The target is a DDT domain-containing protein from Planctomycetota, possibly a single domain of it.

Target sequence: MSSEPSIYEIAQQTRYPVDAFIFIQRGLDFTVRRIHGDVPKDLDPEDDSTNRHVSGQELCEGLREFAISQYGLMARTVLRRFKIYATEDFGHLVFAMVDAGAMRKTEEDSIADFVDVYDFSDAFGSELQLSQ

Starting nanobody (VHH), numbered sequentially rather than by an antibody scheme: QVQLVEYGGGSVQAGGYLRLSCVASGSISFSPTMGWYRQAPGKERELVASIGFFGHTNYADSVKGRFTISRDNAKNTVYLQMNSLKPEDTAVYYCAAFGVYLEVSNYWGQGTQVTVSS

Here is the predicted structure of the unmutated complex.
Amino acid sequence: MSSEPSIYEIAQQTRYPVDAFIFIQRGLDFTVRRIHGDVPKDLDPEDDSTNRHVSGQELCEGLREFAISQYGLMARTVLRRFKIYATEDFGHLVFAMVDAGAMRKTEEDSIADFVDVYDFSDAFGSELQLSQ
Amino acid sequence: QVQLVEYGGGSVQAGGYLRLSCVASGSISFSPTMGWYRQAPGKERELVASIGFFGHTNYADSVKGRFTISRDNAKNTVYLQMNSLKPEDTAVYYCAAFGVYLEVSNYWGQGTQVTVSS
Repeated sequence: MSSEPSIYEIAQQTRYPVDAFIFIQRGLDFTVRRIHGDVPKDLDPEDDSTNRHVSGQELCEGLREFAISQYGLMARTVLRRFKIYATEDFGHLVFAMVDAGAMRKTEEDSIADFVDVYDFSDAFGSELQLSQ
Repeated sequence: QVQLVEYGGGSVQAGGYLRLSCVASGSISFSPTMGWYRQAPGKERELVASIGFFGHTNYADSVKGRFTISRDNAKNTVYLQMNSLKPEDTAVYYCAAFGVYLEVSNYWGQGTQVTVSS
């Protein structure tokens, strides 16, 4: 039995839906693999210096690429449904998980790293409307 | 802290099968990548298989087609199904969870012995 909160419990403490947190987790997986590749083929466990850290700015760029890969022209529209309107929203989602103890950060990592990384209209283009 | 515990090791005859499991505790949000490494006496610890949080897999060439990695994120558990076992698969098998975004720590289990006799 785990002593840490589930993603559902974390979402309940925020204005964001669960799907927003799932999107962040999926996008982080994508970003880590894009930046750092596969895990090492050979390791010395006593001298494991493997560093798969991703900065807030790097995560924002990876989330842009991931959203486009998943949703194409619909990316901005889907992100709006997740209550994600700007790169700072990515930061709020990440730090909600950090604050709950579900993820960790280095001392250099700050929510400020997520502020104004890019403009959503520049990154995703015009928002597509969902019609009946 | 994150703690990883391996289960399912043991002795089997060549051609047999085993299923390993790795149960993680102490944190629900694992790194996107978990995996299995193995170490035979006098050798370096080598990757057997890895799996991302959403199922992307990678395998060592020596085990492709024989081993299958899977994960159950709801149970914080990673599995390694080992079929068509060979004596050269004999090793201590370690579960690993790689630290991800904003975190640089990696975590290892204590290991479980797999012995394949001819």

All structures and effects on binding described here are computational predictions, not measurements.

Trial 1 makes the substitution H56R in CDR2, where the binder's His56 lies against Arg33 on a target helix. Predicted affinity falls sharply relative to the starting design. The variant has no reliable modelled pose, so its contacts cannot be described. A plausible cause is that a long, positively charged side chain is repelled by the target's arginine, whereas a mostly neutral histidine can rest against it. The starting design remains the incumbent, the best design so far.

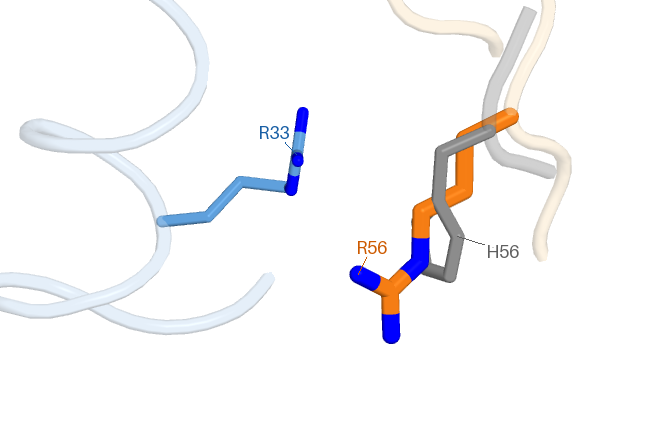
H56R beside target Arg33, with the old side chain in gray, the new one in orange and target residues in blue. Here and below, any dashes link polar atoms that lie close in one sampled model; the text follows the consensus of the predictions, so the two can differ.

Trial 2 combines I28H in CDR1 with Y101I and L102W in CDR3. The binder's Ile28 only grazes target Glu4, while its Tyr101 packs against target Leu28, Val94 and Met103. Binder Leu102 contacts target Lys105 and Asp109 and forms a main-chain hydrogen bond with target Thr106. Computed binding goes down, and the set is discarded. Again the pose is too uncertain to read. Reshaping adjacent CDR3 side chains may disturb the fit of the loop, but no single substitution can be blamed.

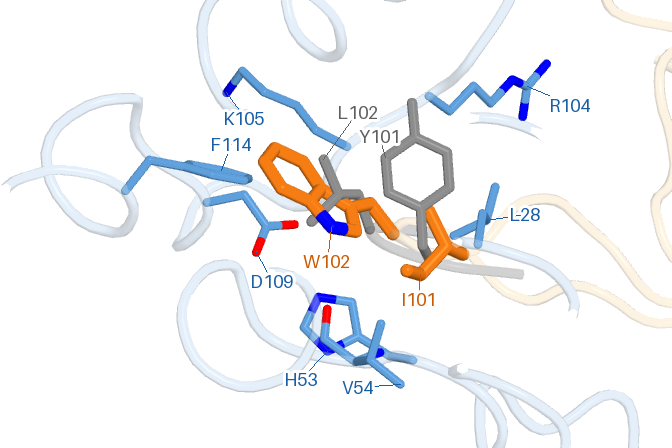
L102W and Y101I with target Leu28, His53, Val54, Arg104, Lys105, Asp109 and Phe114.

Trial 3 tests Y101G, removing the binder ring that lies against target Leu28, Val94 and Met103. Predicted affinity rises, and the variant becomes the incumbent. Gly101 itself only brushes target Leu28, Val32, Met103 and Arg104, but its neighbours find new partners. Binder Leu102 exchanges its main-chain hydrogen bond to target Thr106 for bonds to target Val54 and Arg104, and binder Glu103 also pairs with the backbone of target Arg104. In the framework, Arg45 loses a backbone bond to target Leu43, and Glu46 is no longer close to the like charge of target Asp42. The small size and flexibility of glycine probably let CDR3 settle into backbone pairing that is worth more than the lost ring.

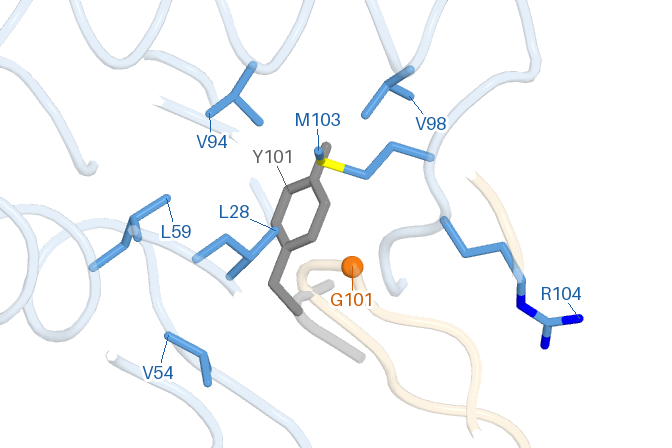
Y101G with target Leu28, Val54, Leu59, Val94, Val98, Met103 and Arg104.

Trial 4 introduces F54W in CDR2, where the binder's Phe54 rests on helical target residues Gln25, Arg26 and Asp29. Computed binding is essentially unchanged, and the incumbent is kept. Trp54 packs only on target Arg26, while binder Tyr37 and His56 lose their packing on target Leu43 and Arg33, respectively. The larger ring may make up for these losses by lying along the arginine, although the contacts do not establish this.

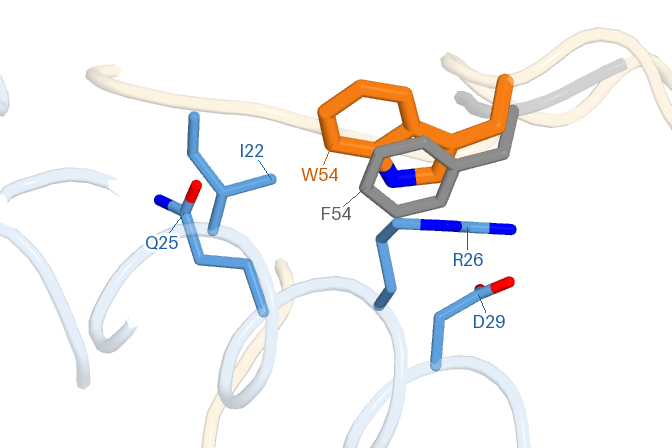
F54W with target Ile22, Gln25, Arg26 and Asp29.

Trial 5 makes G101E, at the binder glycine that lightly touches target Leu28, Val32, Met103 and Arg104. The result is a large fall in predicted affinity, so Gly101 stays. No dependable pose emerges. Glutamate would probably bring a charge into largely hydrophobic surroundings, where shedding its water is costly, and would also remove the backbone freedom of glycine.

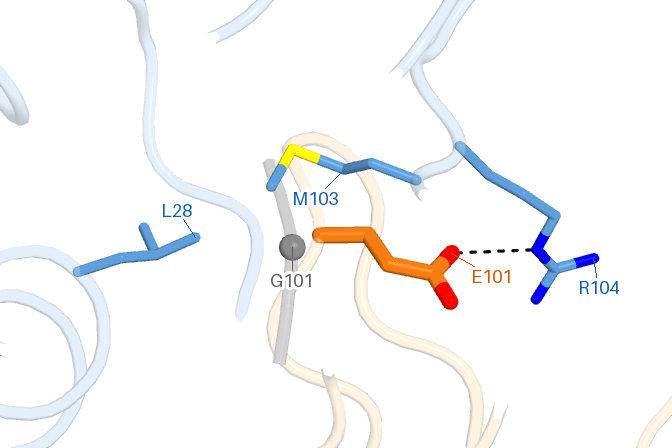
G101E with target Leu28, Met103 and Arg104.

Trial 6 examines N58S in CDR2. The binder's Asn58 hydrogen-bonds to Asp38 in a target loop and also packs against it. With serine, computed binding goes down, and the substitution is dropped. Ser58 makes no persistent contact with the target, and binder His56 loses its packing on target Arg33. Serine can donate a hydrogen bond too, but it is probably too short to reach the aspartate.

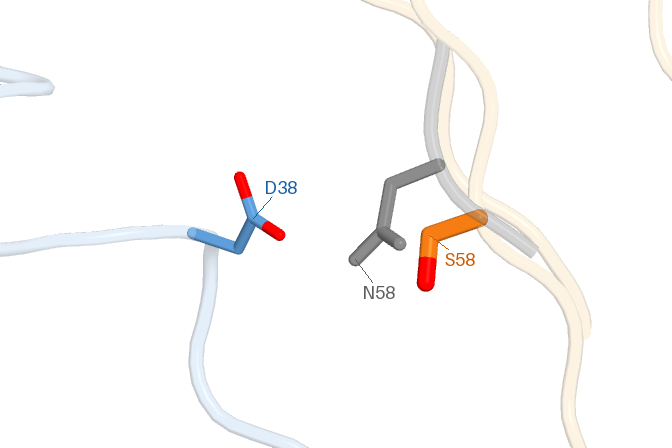
N58S with target Asp38.

Trial 7 applies F98H in CDR3, where the binder's Phe98 packs against target loop residues Val39 and Leu43. Predicted affinity falls, leaving the incumbent in place. His98 keeps the contact with target Val39 but not that with Leu43. A smaller, more polar ring is likely to cover this hydrophobic patch less well.

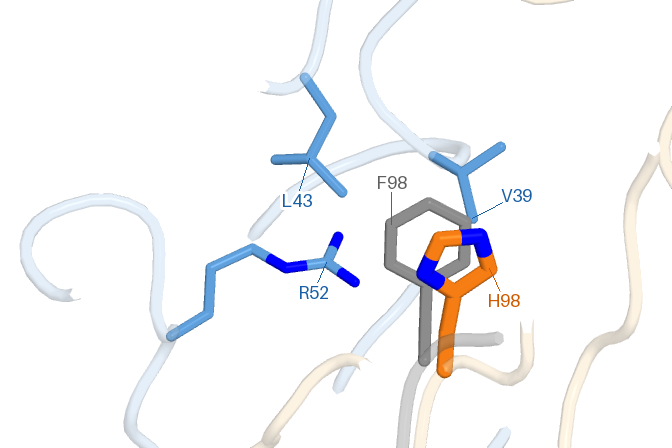
F98H with target Val39, Leu43 and Arg52.

Trial 8 makes Y107V at the end of CDR3, where the binder's Tyr107 has only marginal contact with target Arg104. Computed binding goes down, and the tyrosine is retained. Val107 has no stable target contact, and binder Trp108 loses its packing on target Pro45. Binder Glu103 gains packing on target Arg104 and binder Arg45 recovers its backbone bond to target Leu43, but binder Glu46 again approaches target Asp42. These scattered shifts suggest that the tyrosine helps position the loop and adjoining framework, despite touching little of the target.

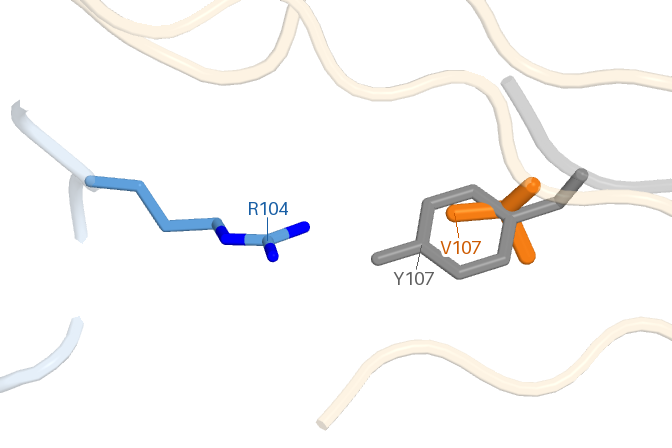
Y107V with target Arg104.

Trial 9 tests G101M, again replacing the binder glycine that skims target Leu28, Val32, Met103 and Arg104. Predicted affinity falls, and the incumbent stands. Met101 packs against target Leu28, Leu59, Val94 and Met103 and forms its own backbone bond with target Val54, while binder Phe98 gains contact with target Thr50. However, the main-chain bonds from binder Leu102 and Glu103 to target Val54 and Arg104 disappear. Binder Arg45 and Glu46 also return to the contacts they had with Tyr101. As with tyrosine, filling the hydrophobic site seems to cost the more valuable backbone pairing.

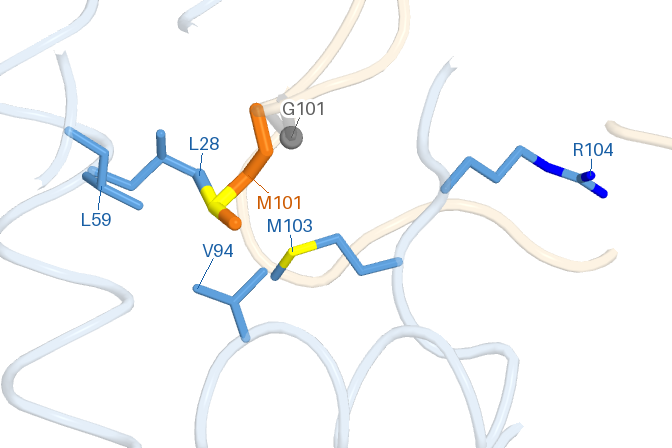
G101M with target Leu28, Leu59, Val94, Met103 and Arg104.

Trial 10 introduces F98I at the binder phenylalanine that spans target Val39 and Leu43. Computed binding goes down, so Phe98 is kept. Like histidine, isoleucine touches only target Val39. Because isoleucine is fully hydrophobic, polarity alone cannot explain both results, and the reach of the phenyl ring toward target Leu43 is the likelier requirement.

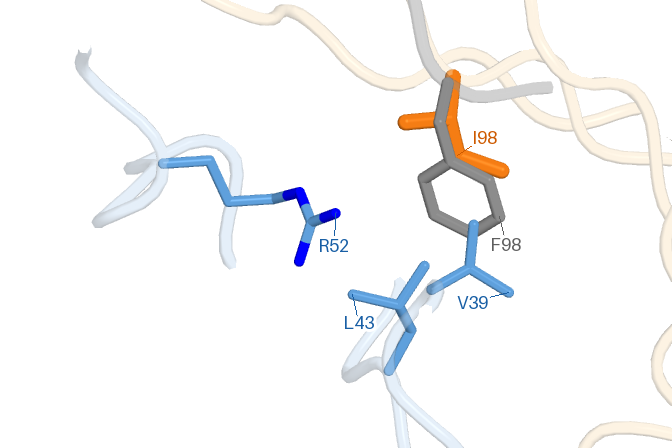
F98I with target Val39, Leu43 and Arg52.

Trial 11 makes V104I in CDR3. In the incumbent, the binder's Val104 packs on target Val32 and Arg52 and hydrogen-bonds to the Arg52 backbone through its own main chain. Predicted affinity rises, and Ile104 is carried forward. Its partners are the same as those of valine, so the contacts do not directly explain the gain. Isoleucine may fill the space a little more fully while keeping the β-branching that suits an extended backbone.

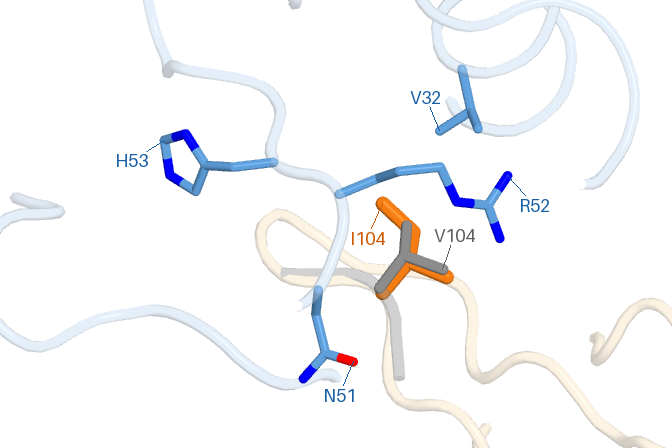
V104I with target Val32, Asn51, Arg52 and His53.

Trial 12 combines I28N and S29L in CDR1 with V100L in CDR3. In the incumbent, binder Ile28 has no lasting target contact, binder Ser29 grazes target Ala102, and binder Val100 packs on target Leu28. Computed binding goes up, and all three substitutions pass into the new incumbent. Binder Asn28 hydrogen-bonds through its backbone to target Glu4, which binder Leu29 touches lightly. Binder Leu100 reaches target Asp29 as well as Leu28, and binder Ser31 gains packing on target Gln25. Fuller coverage of the helix and a better-placed CDR1 could both contribute, but their effects cannot be separated.

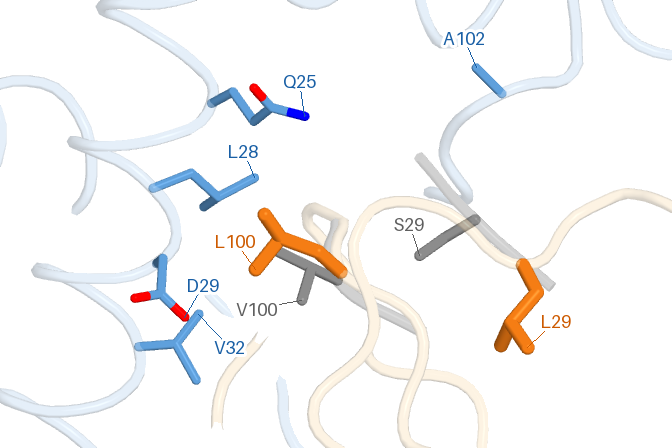
V100L and S29L with target Gln25, Leu28, Asp29, Val32 and Ala102.

Trial 13 brings together N28K, L102F and N106P. Binder Asn28 makes the backbone bond to target Glu4, and binder Asn106 barely reaches target Asn51 and Arg52. Binder Leu102 pairs with the main chain of target Val54 and Arg104 and packs on target Val94, Lys105 and Asp109. Predicted affinity falls steeply, and none of the three is adopted. Binder Lys28 keeps the bond to target Glu4 and adds packing, whereas binder Pro106 makes no steady contact. Binder Phe102 retains the leucine's interactions and extends to target Ser55, Leu59, Phe95 and Phe114. Elsewhere, binder Phe30, Ser31 and Phe54 lose packing on target Met103, Gln25 and Asp29, respectively, and binder Glu46 nears target Asp42. The larger ring may displace the other loops, or proline may strain CDR3, but neither is tested alone.

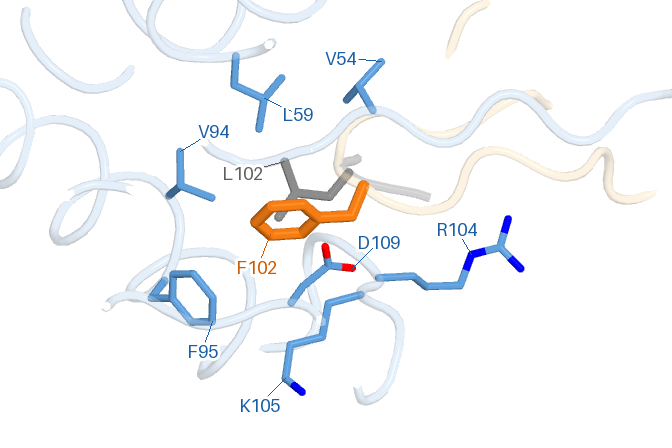
L102F with target Val54, Leu59, Val94, Phe95, Arg104, Lys105 and Asp109.

Trial 14 examines S105D in CDR3, where the binder's Ser105 lies at the edge of contact with target Arg104. Computed binding goes down, and the serine stays. Asp105 packs on that arginine and forms a salt bridge with it, but binder Ser31 and Tyr37 lose their packing on target Gln25 and Leu43, respectively. Since binder Glu103 already pairs with the same arginine, another carboxylate may add too little to offset these losses.

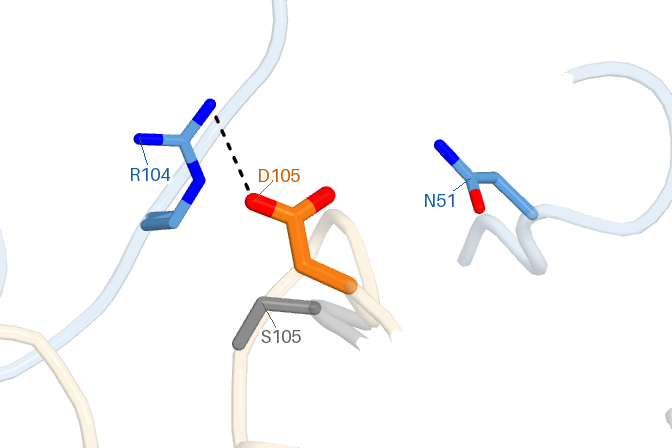
S105D with target Asn51 and Arg104.

Trial 15 combines N28G, F54Y and E103M. Binder Asn28 bonds through its backbone to target Glu4, and binder Phe54 covers target Gln25, Arg26 and Asp29. Binder Glu103 holds target Arg104 by a salt bridge and a main-chain hydrogen bond, and packs on target Lys105 and Thr106. A large fall in predicted affinity follows, and the incumbent is unchanged. Binder Gly28 keeps the bond to target Glu4 and adds a backbone bond to target Gly101. Binder Tyr54 hydrogen-bonds to and packs on target Arg26 alone, while binder Met103 merely packs on target Arg104. Binder Phe30 also loses target Met103, and binder Ser31 loses target Gln25. Removing the glutamate's polar anchoring is a plausible cause, although the CDR1 and CDR2 changes may share responsibility.

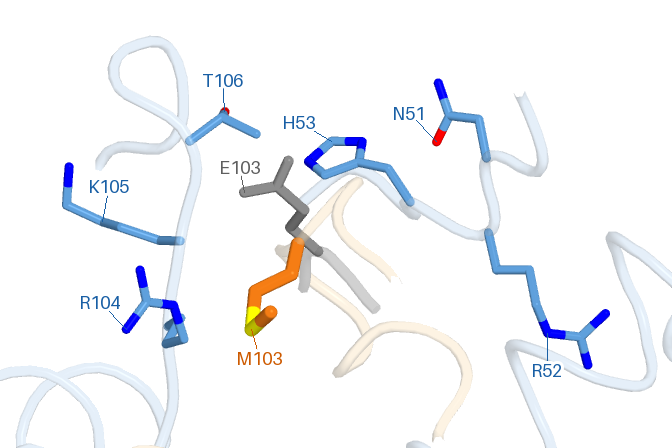
E103M with target Asn51, Arg52, His53, Arg104, Lys105 and Thr106.

The best design overall is that of trial 12, which carries I28N, S29L, V100L, Y101G and V104I. Its predicted affinity is far above that of the starting design, and its interface is modelled with confidence.

Final sequence: QVQLVEYGGGSVQAGGYLRLSCVASGSNLFSPTMGWYRQAPGKERELVASIGFFGHTNYADSVKGRFTISRDNAKNTVYLQMNSLKPEDTAVYYCAAFGLGLEISNYWGQGTQVTVSS

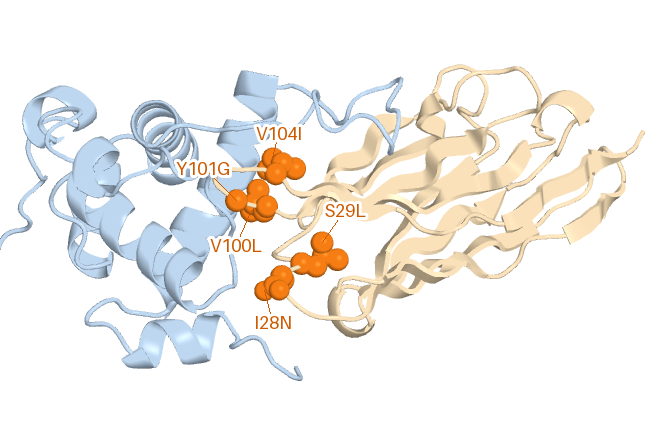
The whole final complex, with the target in pale blue, the binder in pale orange and side chains that differ from the start as orange spheres.

For this target, the predictions favor a CDR3 whose backbone pairs with the target loops at Arg52, Val54 and Arg104. Glycine at binder position 101 appears to permit this pairing, and isoleucine is preferred to valine at binder position 104. Binder Leu100 covers target Leu28 and Asp29, binder Leu102 lies against target Val94, and binder Glu103 supplies the charge opposite target Arg104, although none of these was varied alone.

The target loop from Asp38 to Pro45 is best served by phenylalanine at binder position 98 and a hydrogen-bonding side chain with the reach of asparagine at 58, supported by binder His56 and framework residues Tyr37, Arg45, Leu47 and Trp108. The target helix around Gln25 and Arg26 accepts phenylalanine or tryptophan at binder position 54, with binder Phe30 and Ser31 alongside. The predictions argue against bulk or negative charge at binder position 101, arginine at 56, smaller side chains at 58, 98 and 107, and an extra acid at 105. Added local contacts tend not to raise computed binding when they come at the expense of backbone pairing or of packing elsewhere in the interface.